The target is an RDAC family protein from Traorella.

Target sequence: MAEINFSHIFDINQLFKKKEIDYSIHLFGGCSSCGAYLICEGETVERKQLEAIMNDYFKEKWLKVHLSDDLSLSVESLLK

Starting antibody Fv, numbered sequentially along each of its heavy (H:) and light (L:) chains: VH: QVQLVQSGAEVKKPGSSVKVSCKASGYTFSLYPINWVRQAPGQGLEWMGEILPLFDAVYYNEKFKAKATITADKSTSTAYMELSSLRSEDTAVYYCARIDHPDSIGLGYWGQGTTVTVSS VL: DIQMTQSPSSLSASVGDRVTITCRASQDVGSLLNWYQQKPGKAPKLLIYYAGYLASGVPSRFSGSGSGTDFTFTISSLQPEDIATYFCQQIDSSPWTFGGGTKVEIK

Computed backbone of the complex, before any changes:
Amino acid sequence: MAEINFSHIFDINQLFKKKEIDYSIHLFGGCSSCGAYLICEGETVERKQLEAIMNDYFKEKWLKVHLSDDLSLSVESLLK
Amino acid sequence: QVQLVQSGAEVKKPGSSVKVSCKASGYTFSLYPINWVRQAPGQGLEWMGEILPLFDAVYYNEKFKAKATITADKSTSTAYMELSSLRSEDTAVYYCARIDHPDSIGLGYWGQGTTVTVSS
Amino acid sequence: DIQMTQSPSSLSASVGDRVTITCRASQDVGSLLNWYQQKPGKAPKLLIYYAGYLASGVPSRFSGSGSGTDFTFTISSLQPEDIATYFCQQIDSSPWTFGGGTKVEIK
């Protein structure tokens, strides 16, 4: 099952900070099997741009994320 | 400034219930989970569960799933935890807490705690 | 559940001493470990997150290190205001679990 965990959360938030992107990624459910979502902390960025940045990171993990209009994330495995 | 203010101390008899409140301010309440942590006298800390008001979603530590019911009211920015069928072992300080900041996954904001004492 | 074994359970040291507290996880938790300070009658205060990062406003005399199963928390020069109980917490796997605490006192 494709899942996001707190190590991914930490890395993406560091990446956003490094790129001066005023968003944060969060995980709910106390476990890696629960949903992830973004919070916009400042200026908006195009969802497709945010998605591309995150997927550049996640491809090394054989994962792909999709960012919905409500800033929720879904994840799929690139391993089939 | 993020602030979590809890309801006052409670003294209860075995078999009764109690509902503890946690009023949040200084941030967008719906966007951050509220966590509940207990500390029995002279003991360490136990994570009980969390609620994310955005999705009205609750996730429990299985140990407490039959004891605790966690809810939230977005209109008042208040989280609640109800403890049922109280026993003397439920005597503890109960805290609500929130993460520190986006790249920190540690609990940086805490309520002052609510002491619940269960005695006959 | 992941068990967090913290040692020592208590210690006494003099002002200016280096204090070291250890925390061992029953399984690999990566770097997903936090440290808290709790003074009597007060809520815990986050000091260290992700094994070694200082929380905002935390003095630099506090530090953390380790990964996997073995973690260390250090106060480089103990101050009178550091009298407290210190807890580690893993957040790798639900339920998130805390160590039993280390009570630090001044001689």
């Amino acid at each position: 099952m494709a899942e996001i965990n707190f190590s991914h959360i930490f890395d993406i938030n560091q990446l956003f900070k490094k790129k001066e992107i005023d968003y944060s990624i969060h995980l709910f459910g106390g476990c890696s099997s629960c949903g992830a979502y973004l919070i916009c902390e400042g200026e908006t960025v195009e969802r497709k741009q945010l998605e591309a940045i995150m997927n550049d990171y996640f491809k090394e993990k054989w994962l792909k994320v999709h960012l919905s209009d409500d800033l929720s994330l879904s994840v799929e495995s690139l391993l089939k | 400034q993020v602030q979590l203010v809890q309801s006052g101390a409670e003294v209860k008899k075995p078999g009764s219930s109690v509902k503890v409140s946690c009023k949040a301010s200084g941030y967008t309440f719906s966007l951050y989970p509220i966590n509940w942590v207990r500390q029995a006298p002279g003991q360490g800390l136990e994570w009980m569960g969390e609620i994310l008001p955005l999705f009205d979603a609750v996730y429990y530590n299985e140990k407490f799933k039959a004891k605790a019911t966690i809810t939230a009211d977005k209109s008042t920015s208040t989280a609640y935890m109800e403890l049922s069928s109280l026993r003397s072992e439920d005597t503890a300080v109960y805290y609500c807490a929130r993460i520190d900041h986006p790249d920190s996954i540690g609990l940086g904001y805490w309520g002052q705690g609510t002491t619940v004492t269960v005695s006959s | 559940d992941i068990q967090m074994t913290q040692s020592p359970s208590s210690l006494s040291a003099s002002v200016g001493d280096r204090v070291t507290i250890t925390c061992r996880a029953s399984q690999d938790v990566g770097s997903l470990l936090n440290w808290y300070q709790q003074k009597p009658g007060k809520a815990p205060k986050l000091l260290i997150y992700y094994a070694g990062y200082l929380a905002s406003g935390v003095p630099s005399r506090f530090s953390g290190s380790g990964s996997g199963t073995d973690f260390t928390f250090t106060i480089s020069s103990l101050q009178p205001e550091d009298i407290a109980t210190y807890f580690c917490q893993q957040i790798d796997s639900s339920p998130w679990t805390f160590g039993g605490g280390t009570k630090v006192e001044i001689k």

All structures and effects on binding described here, however plausible, are computed predictions rather than measurements.

The first mutant carries L:p.Ser31Tyr in CDR-L1, where the serine makes no steady contact with the target. It ranks lower than the starting design, which remains the baseline. The model finds no convincing pose for the complex, so the structure cannot tell us why the larger ring is unwelcome.

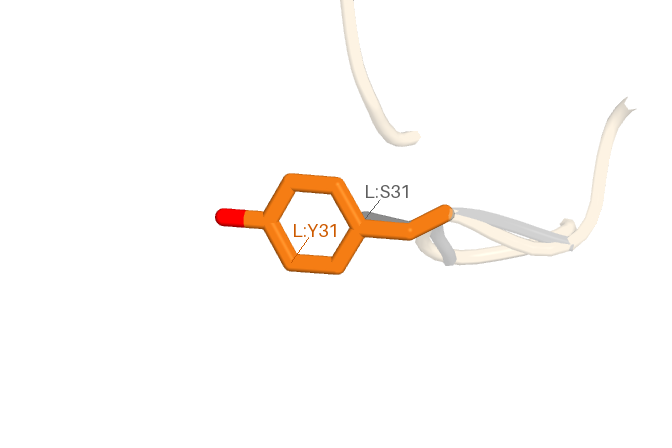
L:p.Ser31Tyr laid onto the earlier pose, with the old side chain gray and the new one orange; target residues, blue in these close-ups, are too distant to appear. Dashes in these pictures mark polar contacts in a single prediction; the discussion ignores those that don't recur across predictions.

Two residues away, L:p.Val29Ile lengthens another side chain with no persistent target contact. The ranking is essentially unchanged, and valine stays. Isoleucine does not engage the target either, so the extra carbon probably has nothing to contribute.

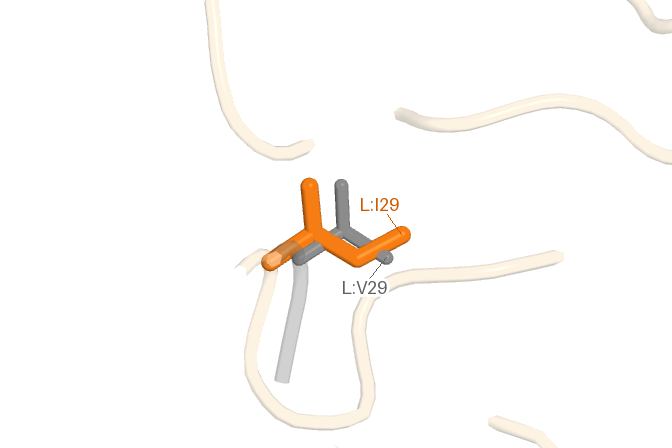
L:p.Val29Ile, with no target residue near enough to be drawn.

In CDR-H2, H:p.Val58Ile replaces a valine that only grazes Phe28, a loop residue of the target. This mutant ranks level with the baseline and is set aside. Isoleucine brushes the ring just as lightly, and a new contact between H:Phe55 and target Tyr37 brings no evident benefit.

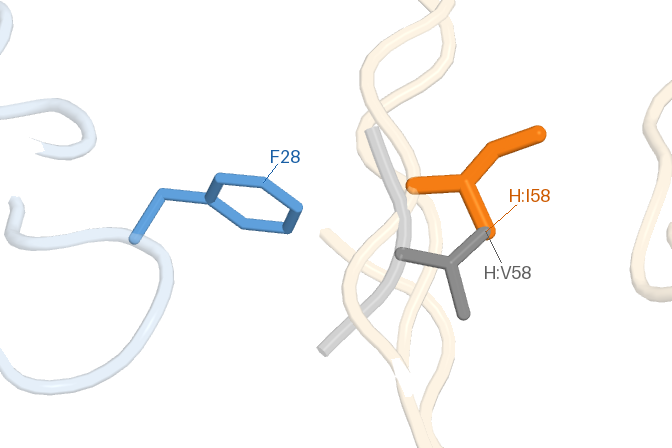
H:p.Val58Ile beside target Phe28.

H:p.Ile105Leu alters a CDR-H3 residue that rests against Phe6 on the target's helix. The mutant is more likely to bind, by the model, and becomes the baseline. Leucine keeps the Phe6 contact, while H:Tyr32 gains a hydrogen bond to target Glu41. The two isomers are similarly hydrophobic, so I suspect shape: moving the branch away from the backbone may let the loop settle more comfortably.

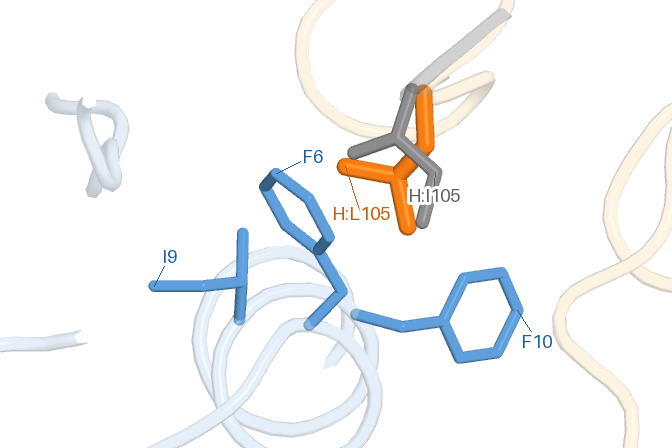
H:p.Ile105Leu with target Phe6, Ile9 and Phe10.

H:p.Leu105Phe then puts an aromatic ring in place of that leucine on Phe6. It ranks lower, and leucine is retained. Phenylalanine actually touches more of the helix, reaching Ile9 and Phe10 as well as Phe6. More contact need not mean a better fit, and a rigid ring may be awkward to accommodate here.

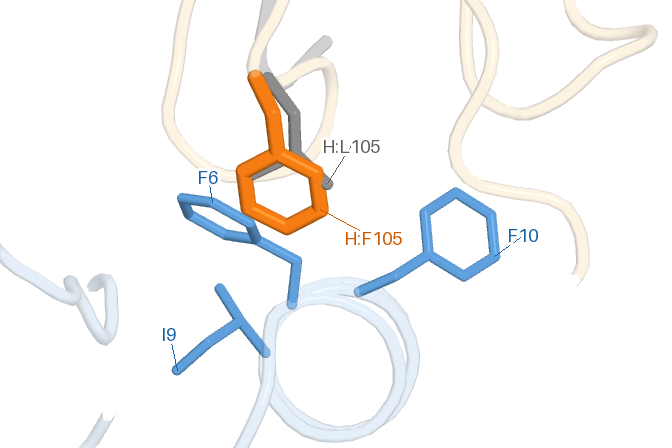
H:p.Leu105Phe with target Phe6, Ile9 and Phe10.

The next mutant combines H:p.Ile99Met, at a CDR-H3 residue that skims target His26, with L:p.Ser94Thr, at a CDR-L3 residue lacking any steady contact. The pair ranks higher, and both enter the baseline. Methionine lies against Phe6, and threonine lightly touches target Gly29 and Gly30. Elsewhere, H:Tyr59 picks up Cys34, H:His101 meets His26 and H:Leu105 extends to Phe10, while L:Trp96 loses a contact with Gly29. A flexible methionine fitting around Phe6 is an attractive explanation, but neither substitution is tested alone.

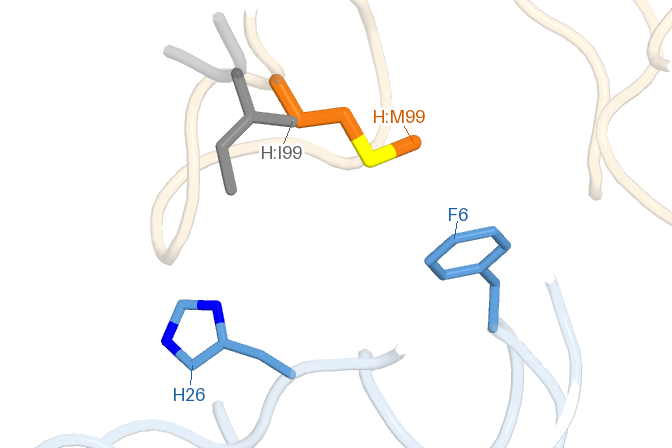
H:p.Ile99Met with target Phe6 and His26.

In CDR-L2, L:p.Tyr53Arg replaces a ring that lies against Phe10 of the target helix. By the model, this mutant is much less likely to bind, so tyrosine stays. Arginine still packs against Phe10. A charged, flexible chain may cover the ring less well in this setting, but the contacts do not account for so large a drop.

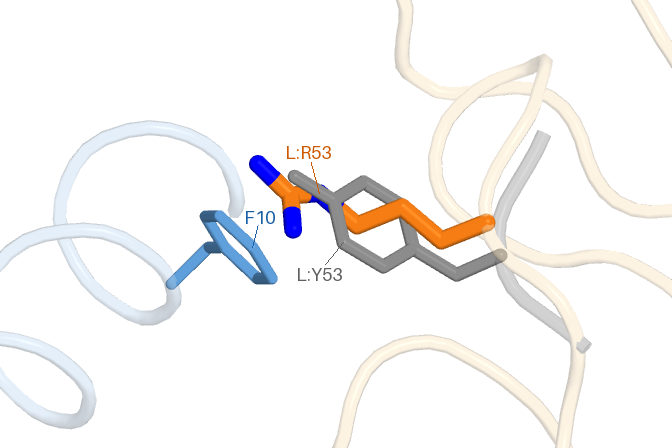
L:p.Tyr53Arg against target Phe10.

Back in CDR-H3, H:p.His101Leu removes the imidazole that leans on His26 in one of the target's strands. The mutant ranks above the baseline and takes its place. Leucine contacts Ile9 on the helix instead, H:Pro102 packs against Asn13, and L:Tyr50 gains a hydrogen bond to Ser7. Pairing an aliphatic side chain with Ile9 plausibly buries hydrophobic surface and seats the helix better against both chains.

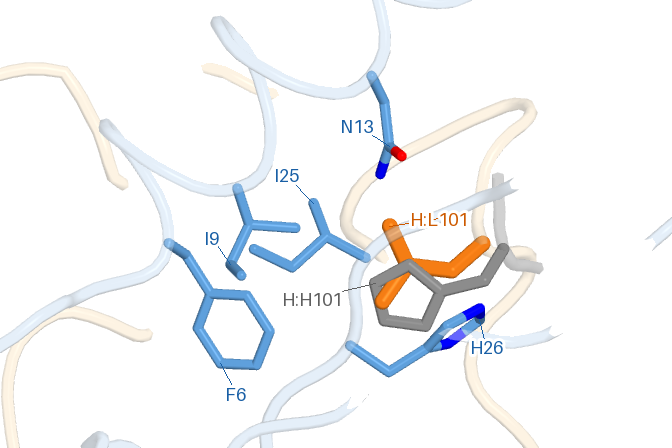
H:p.His101Leu among target Phe6, Ile9, Asn13, Ile25 and His26.

H:p.Leu105Ser and L:p.Tyr50Phe come together. The leucine covers target Phe6 and Phe10, while the CDR-L2 tyrosine lies on Ser7 and Phe10 and hydrogen-bonds to Ser7. This double mutant is less likely to bind, by the model, and neither change is kept. Serine makes no lasting contact, and phenylalanine preserves the packing but lacks the hydroxyl for the hydrogen bond. Either loss, or both, could be responsible.

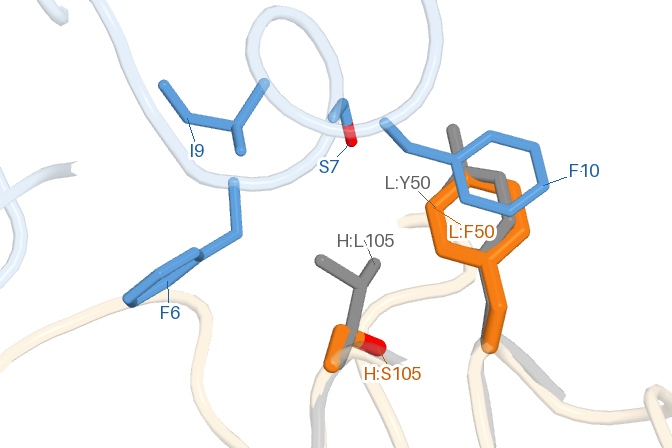
L:p.Tyr50Phe and H:p.Leu105Ser with target Phe6, Ser7, Ile9 and Phe10.

With H:p.Leu105Tyr, the same leucine on Phe6 and Phe10 gives way to a phenol. The mutant ranks lower, leaving the baseline as it is. Tyrosine packs against Ile9 and Phe10 and hydrogen-bonds to Asn13, and L:Leu32 gains Ser7. However, position 105 lets go of Phe6, H:Leu101 loses Ile9, H:Tyr59 loses Cys34, and the bond from H:Tyr32 to Glu41 disappears. Taken with the phenylalanine result, this suggests that a ring here is too bulky to leave the surrounding fit undisturbed.

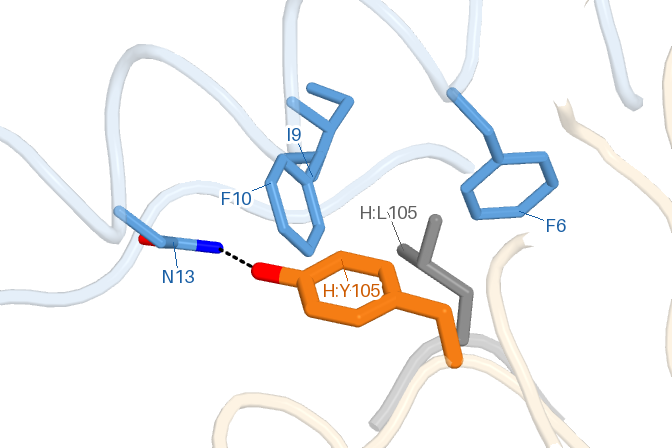
H:p.Leu105Tyr with target Phe6, Ile9, Phe10 and Asn13.

H:p.Ala57Leu enlarges a small CDR-H2 side chain that sits against target Phe28. The model finds it about as likely to bind as the baseline, and alanine stays. Leucine touches the same ring and gains no new partner, so a methyl group seems to be enough.

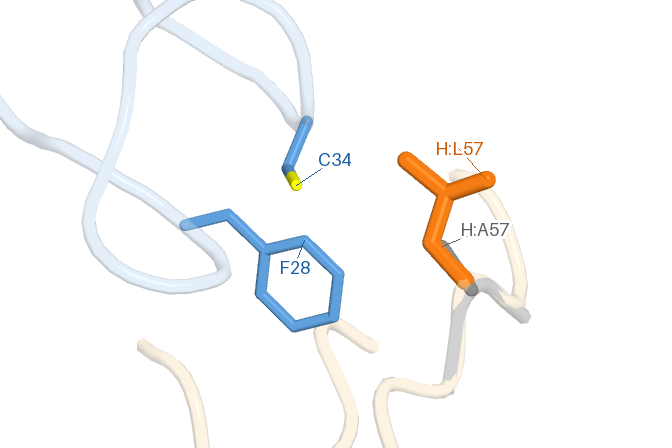
H:p.Ala57Leu near target Phe28 and Cys34.

Another double mutant joins H:p.Leu52Val, where the CDR-H2 leucine spans target Phe28 and Tyr37, to L:p.Leu32Ser, where the CDR-L1 leucine contacts Phe6. It ranks far lower and is discarded. Valine keeps only Tyr37, and serine scarcely reaches Phe6. H:Pro33, H:Glu50 and H:Ala57 all lose their packing on Phe28, although H:Phe55 now meets Phe28 and Tyr37, and H:Glu50 packs against Gly29. Hydrophobic cover is probably weakened at two sites at once, and the cost cannot be divided between the substitutions.

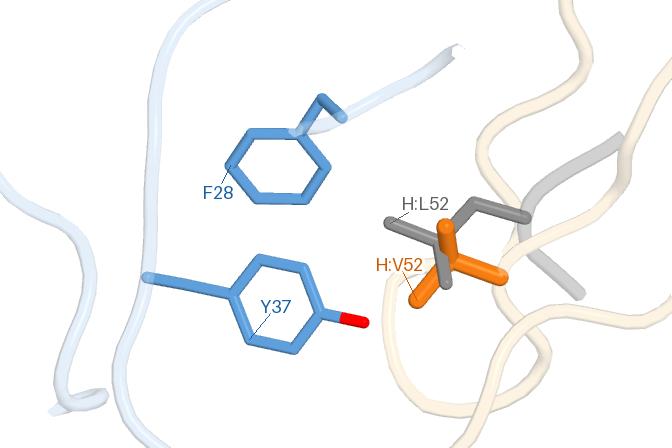
H:p.Leu52Val with target Phe28 and Tyr37.

H:p.Asp103Asn neutralizes a CDR-H3 aspartate that forms a salt bridge with target Lys17 in the starting design but has no steady partner in the current baseline. The ranking holds about even, and aspartate is kept. Asparagine finds no partner either, suggesting that the charge matters little in this pose.

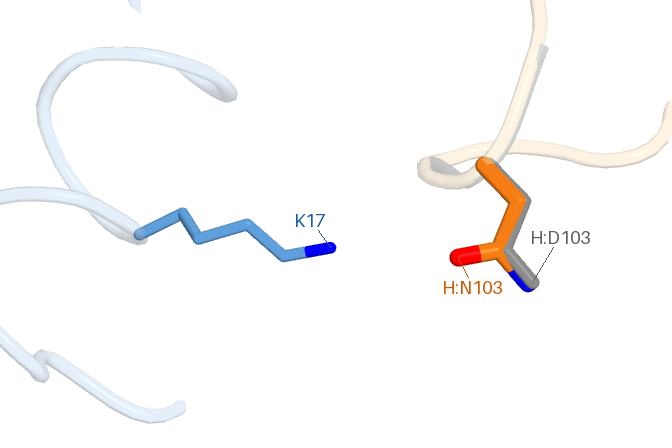
H:p.Asp103Asn with target Lys17.

L:p.Tyr53Arg now returns, on a baseline containing H:Leu101, with the tyrosine still lying against target Phe10. This time the mutant ranks about the same as the baseline, and it is not adopted. Arginine again packs on Phe10. The two backgrounds differ only by H:p.His101Leu, so a better-seated helix may make the tyrosine less important, though the contacts at position 53 do not explain the difference.

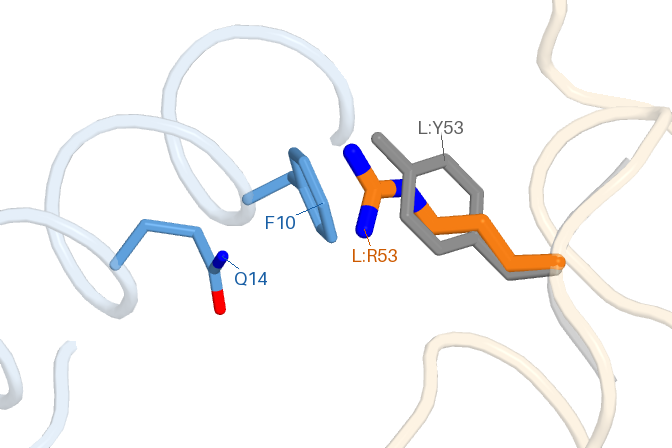
L:p.Tyr53Arg with target Phe10 and Gln14.

In CDR-L3, L:p.Asp92Phe replaces an acid that just brushes Asn5, immediately before the target helix. By the model, binding is about equally likely, so the baseline stands. Phenylalanine makes the same glancing contact, as one might expect at a rim position with little to bury against.

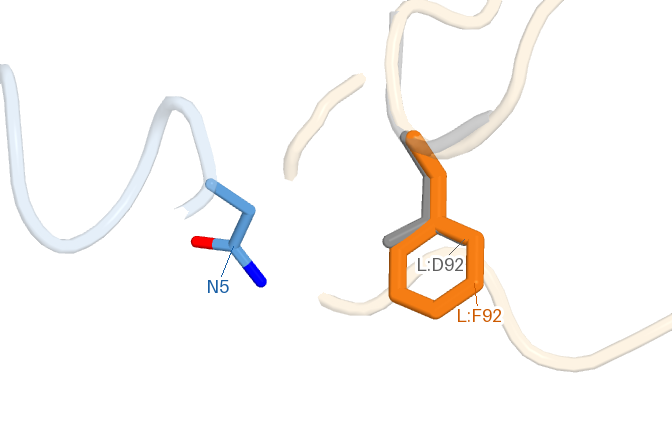
L:p.Asp92Phe beside target Asn5.

H:p.Leu52Trp places an indole where leucine bridges target Phe28 and Tyr37. This mutant is far less likely to bind, by the model, and leucine remains. No reliable pose emerges, so there are no new contacts to interpret. My inference is that the space by these two rings suits leucine and cannot take tryptophan.

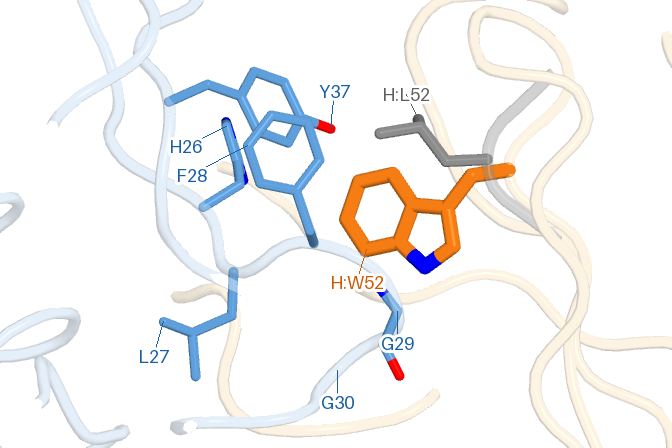
H:p.Leu52Trp with target His26, Leu27, Phe28, Gly29, Gly30 and Tyr37.

H:p.Asp103Tyr swaps the unpartnered CDR-H3 aspartate for an aromatic residue. The ranking shows no real change, and aspartate stays. Tyrosine also makes no steady contact. With acid, amide and phenol all faring alike, this side chain probably lies outside the working interface.

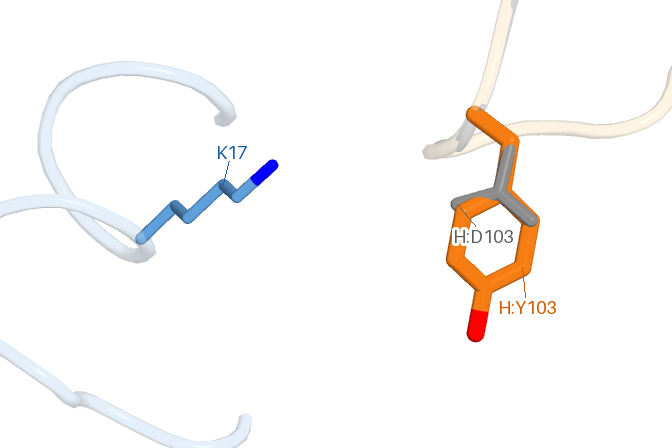
H:p.Asp103Tyr with target Lys17.

The best design overall is the baseline reached with H:p.His101Leu, which also carries H:p.Ile105Leu, H:p.Ile99Met and L:p.Ser94Thr. It ranks far higher than the starting antibody, and its interface is predicted with confidence.

Final sequence: VH: QVQLVQSGAEVKKPGSSVKVSCKASGYTFSLYPINWVRQAPGQGLEWMGEILPLFDAVYYNEKFKAKATITADKSTSTAYMELSSLRSEDTAVYYCARMDLPDSLGLGYWGQGTTVTVSS VL: DIQMTQSPSSLSASVGDRVTITCRASQDVGSLLNWYQQKPGKAPKLLIYYAGYLASGVPSRFSGSGSGTDFTFTISSLQPEDIATYFCQQIDSTPWTFGGGTKVEIK

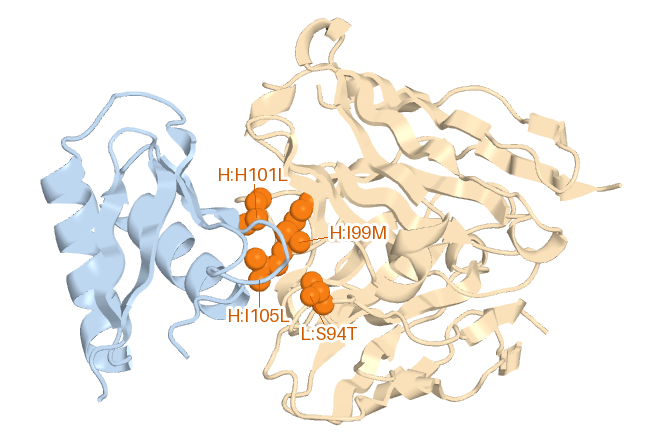
The whole final complex, with the target pale blue, the antibody pale orange and the side chains that differ from the start as orange spheres.

For this target, the predictions favor close hydrophobic cover of two neighboring surfaces. One is the helix face bearing Phe6, Ile9 and Phe10, where the improvements cluster. Phe6 is surrounded by H:Met99, H:Leu105, L:Leu32, L:Ile91 and L:Trp96, Ile9 pairs with H:Leu101, and Phe10 meets H:Leu105, L:Tyr50 and L:Tyr53. Medium-sized aliphatic side chains do best in this part of CDR-H3, with leucine preferred to histidine at H:101 and to isoleucine or an aromatic ring at H:105. Tyrosine is the safer choice at L:53, where the response to arginine depends on the background.

The other surface comprises Phe28 and the adjacent strand residues His26, Tyr37 and Ile39. H:Leu52 bridges Phe28 and Tyr37, with H:Pro33, H:Glu50, H:Ala57 and H:Tyr59 also gathered around Phe28, while H:Leu31 and H:Tyr32 cover Ile39 and H:Tyr32 reaches His26. Modelled hydrogen bonds supplement the packing, from L:Tyr50 to Ser7, H:Tyr32 to Glu41, H:Glu50 to the Gly29 backbone and the H:Leu31 backbone to Tyr37, although none is tested in isolation.

The predictions argue against large rings at H:52, H:105 and L:31. They also discourage shrinking the leucines at H:52, H:105 and L:32, though that evidence comes only from double mutants. The substitutions tried at H:57, H:58, H:103, L:29 and L:92 make little difference, so what the model appears to reward is side chains of the right size and shape against the target's exposed hydrophobic residues.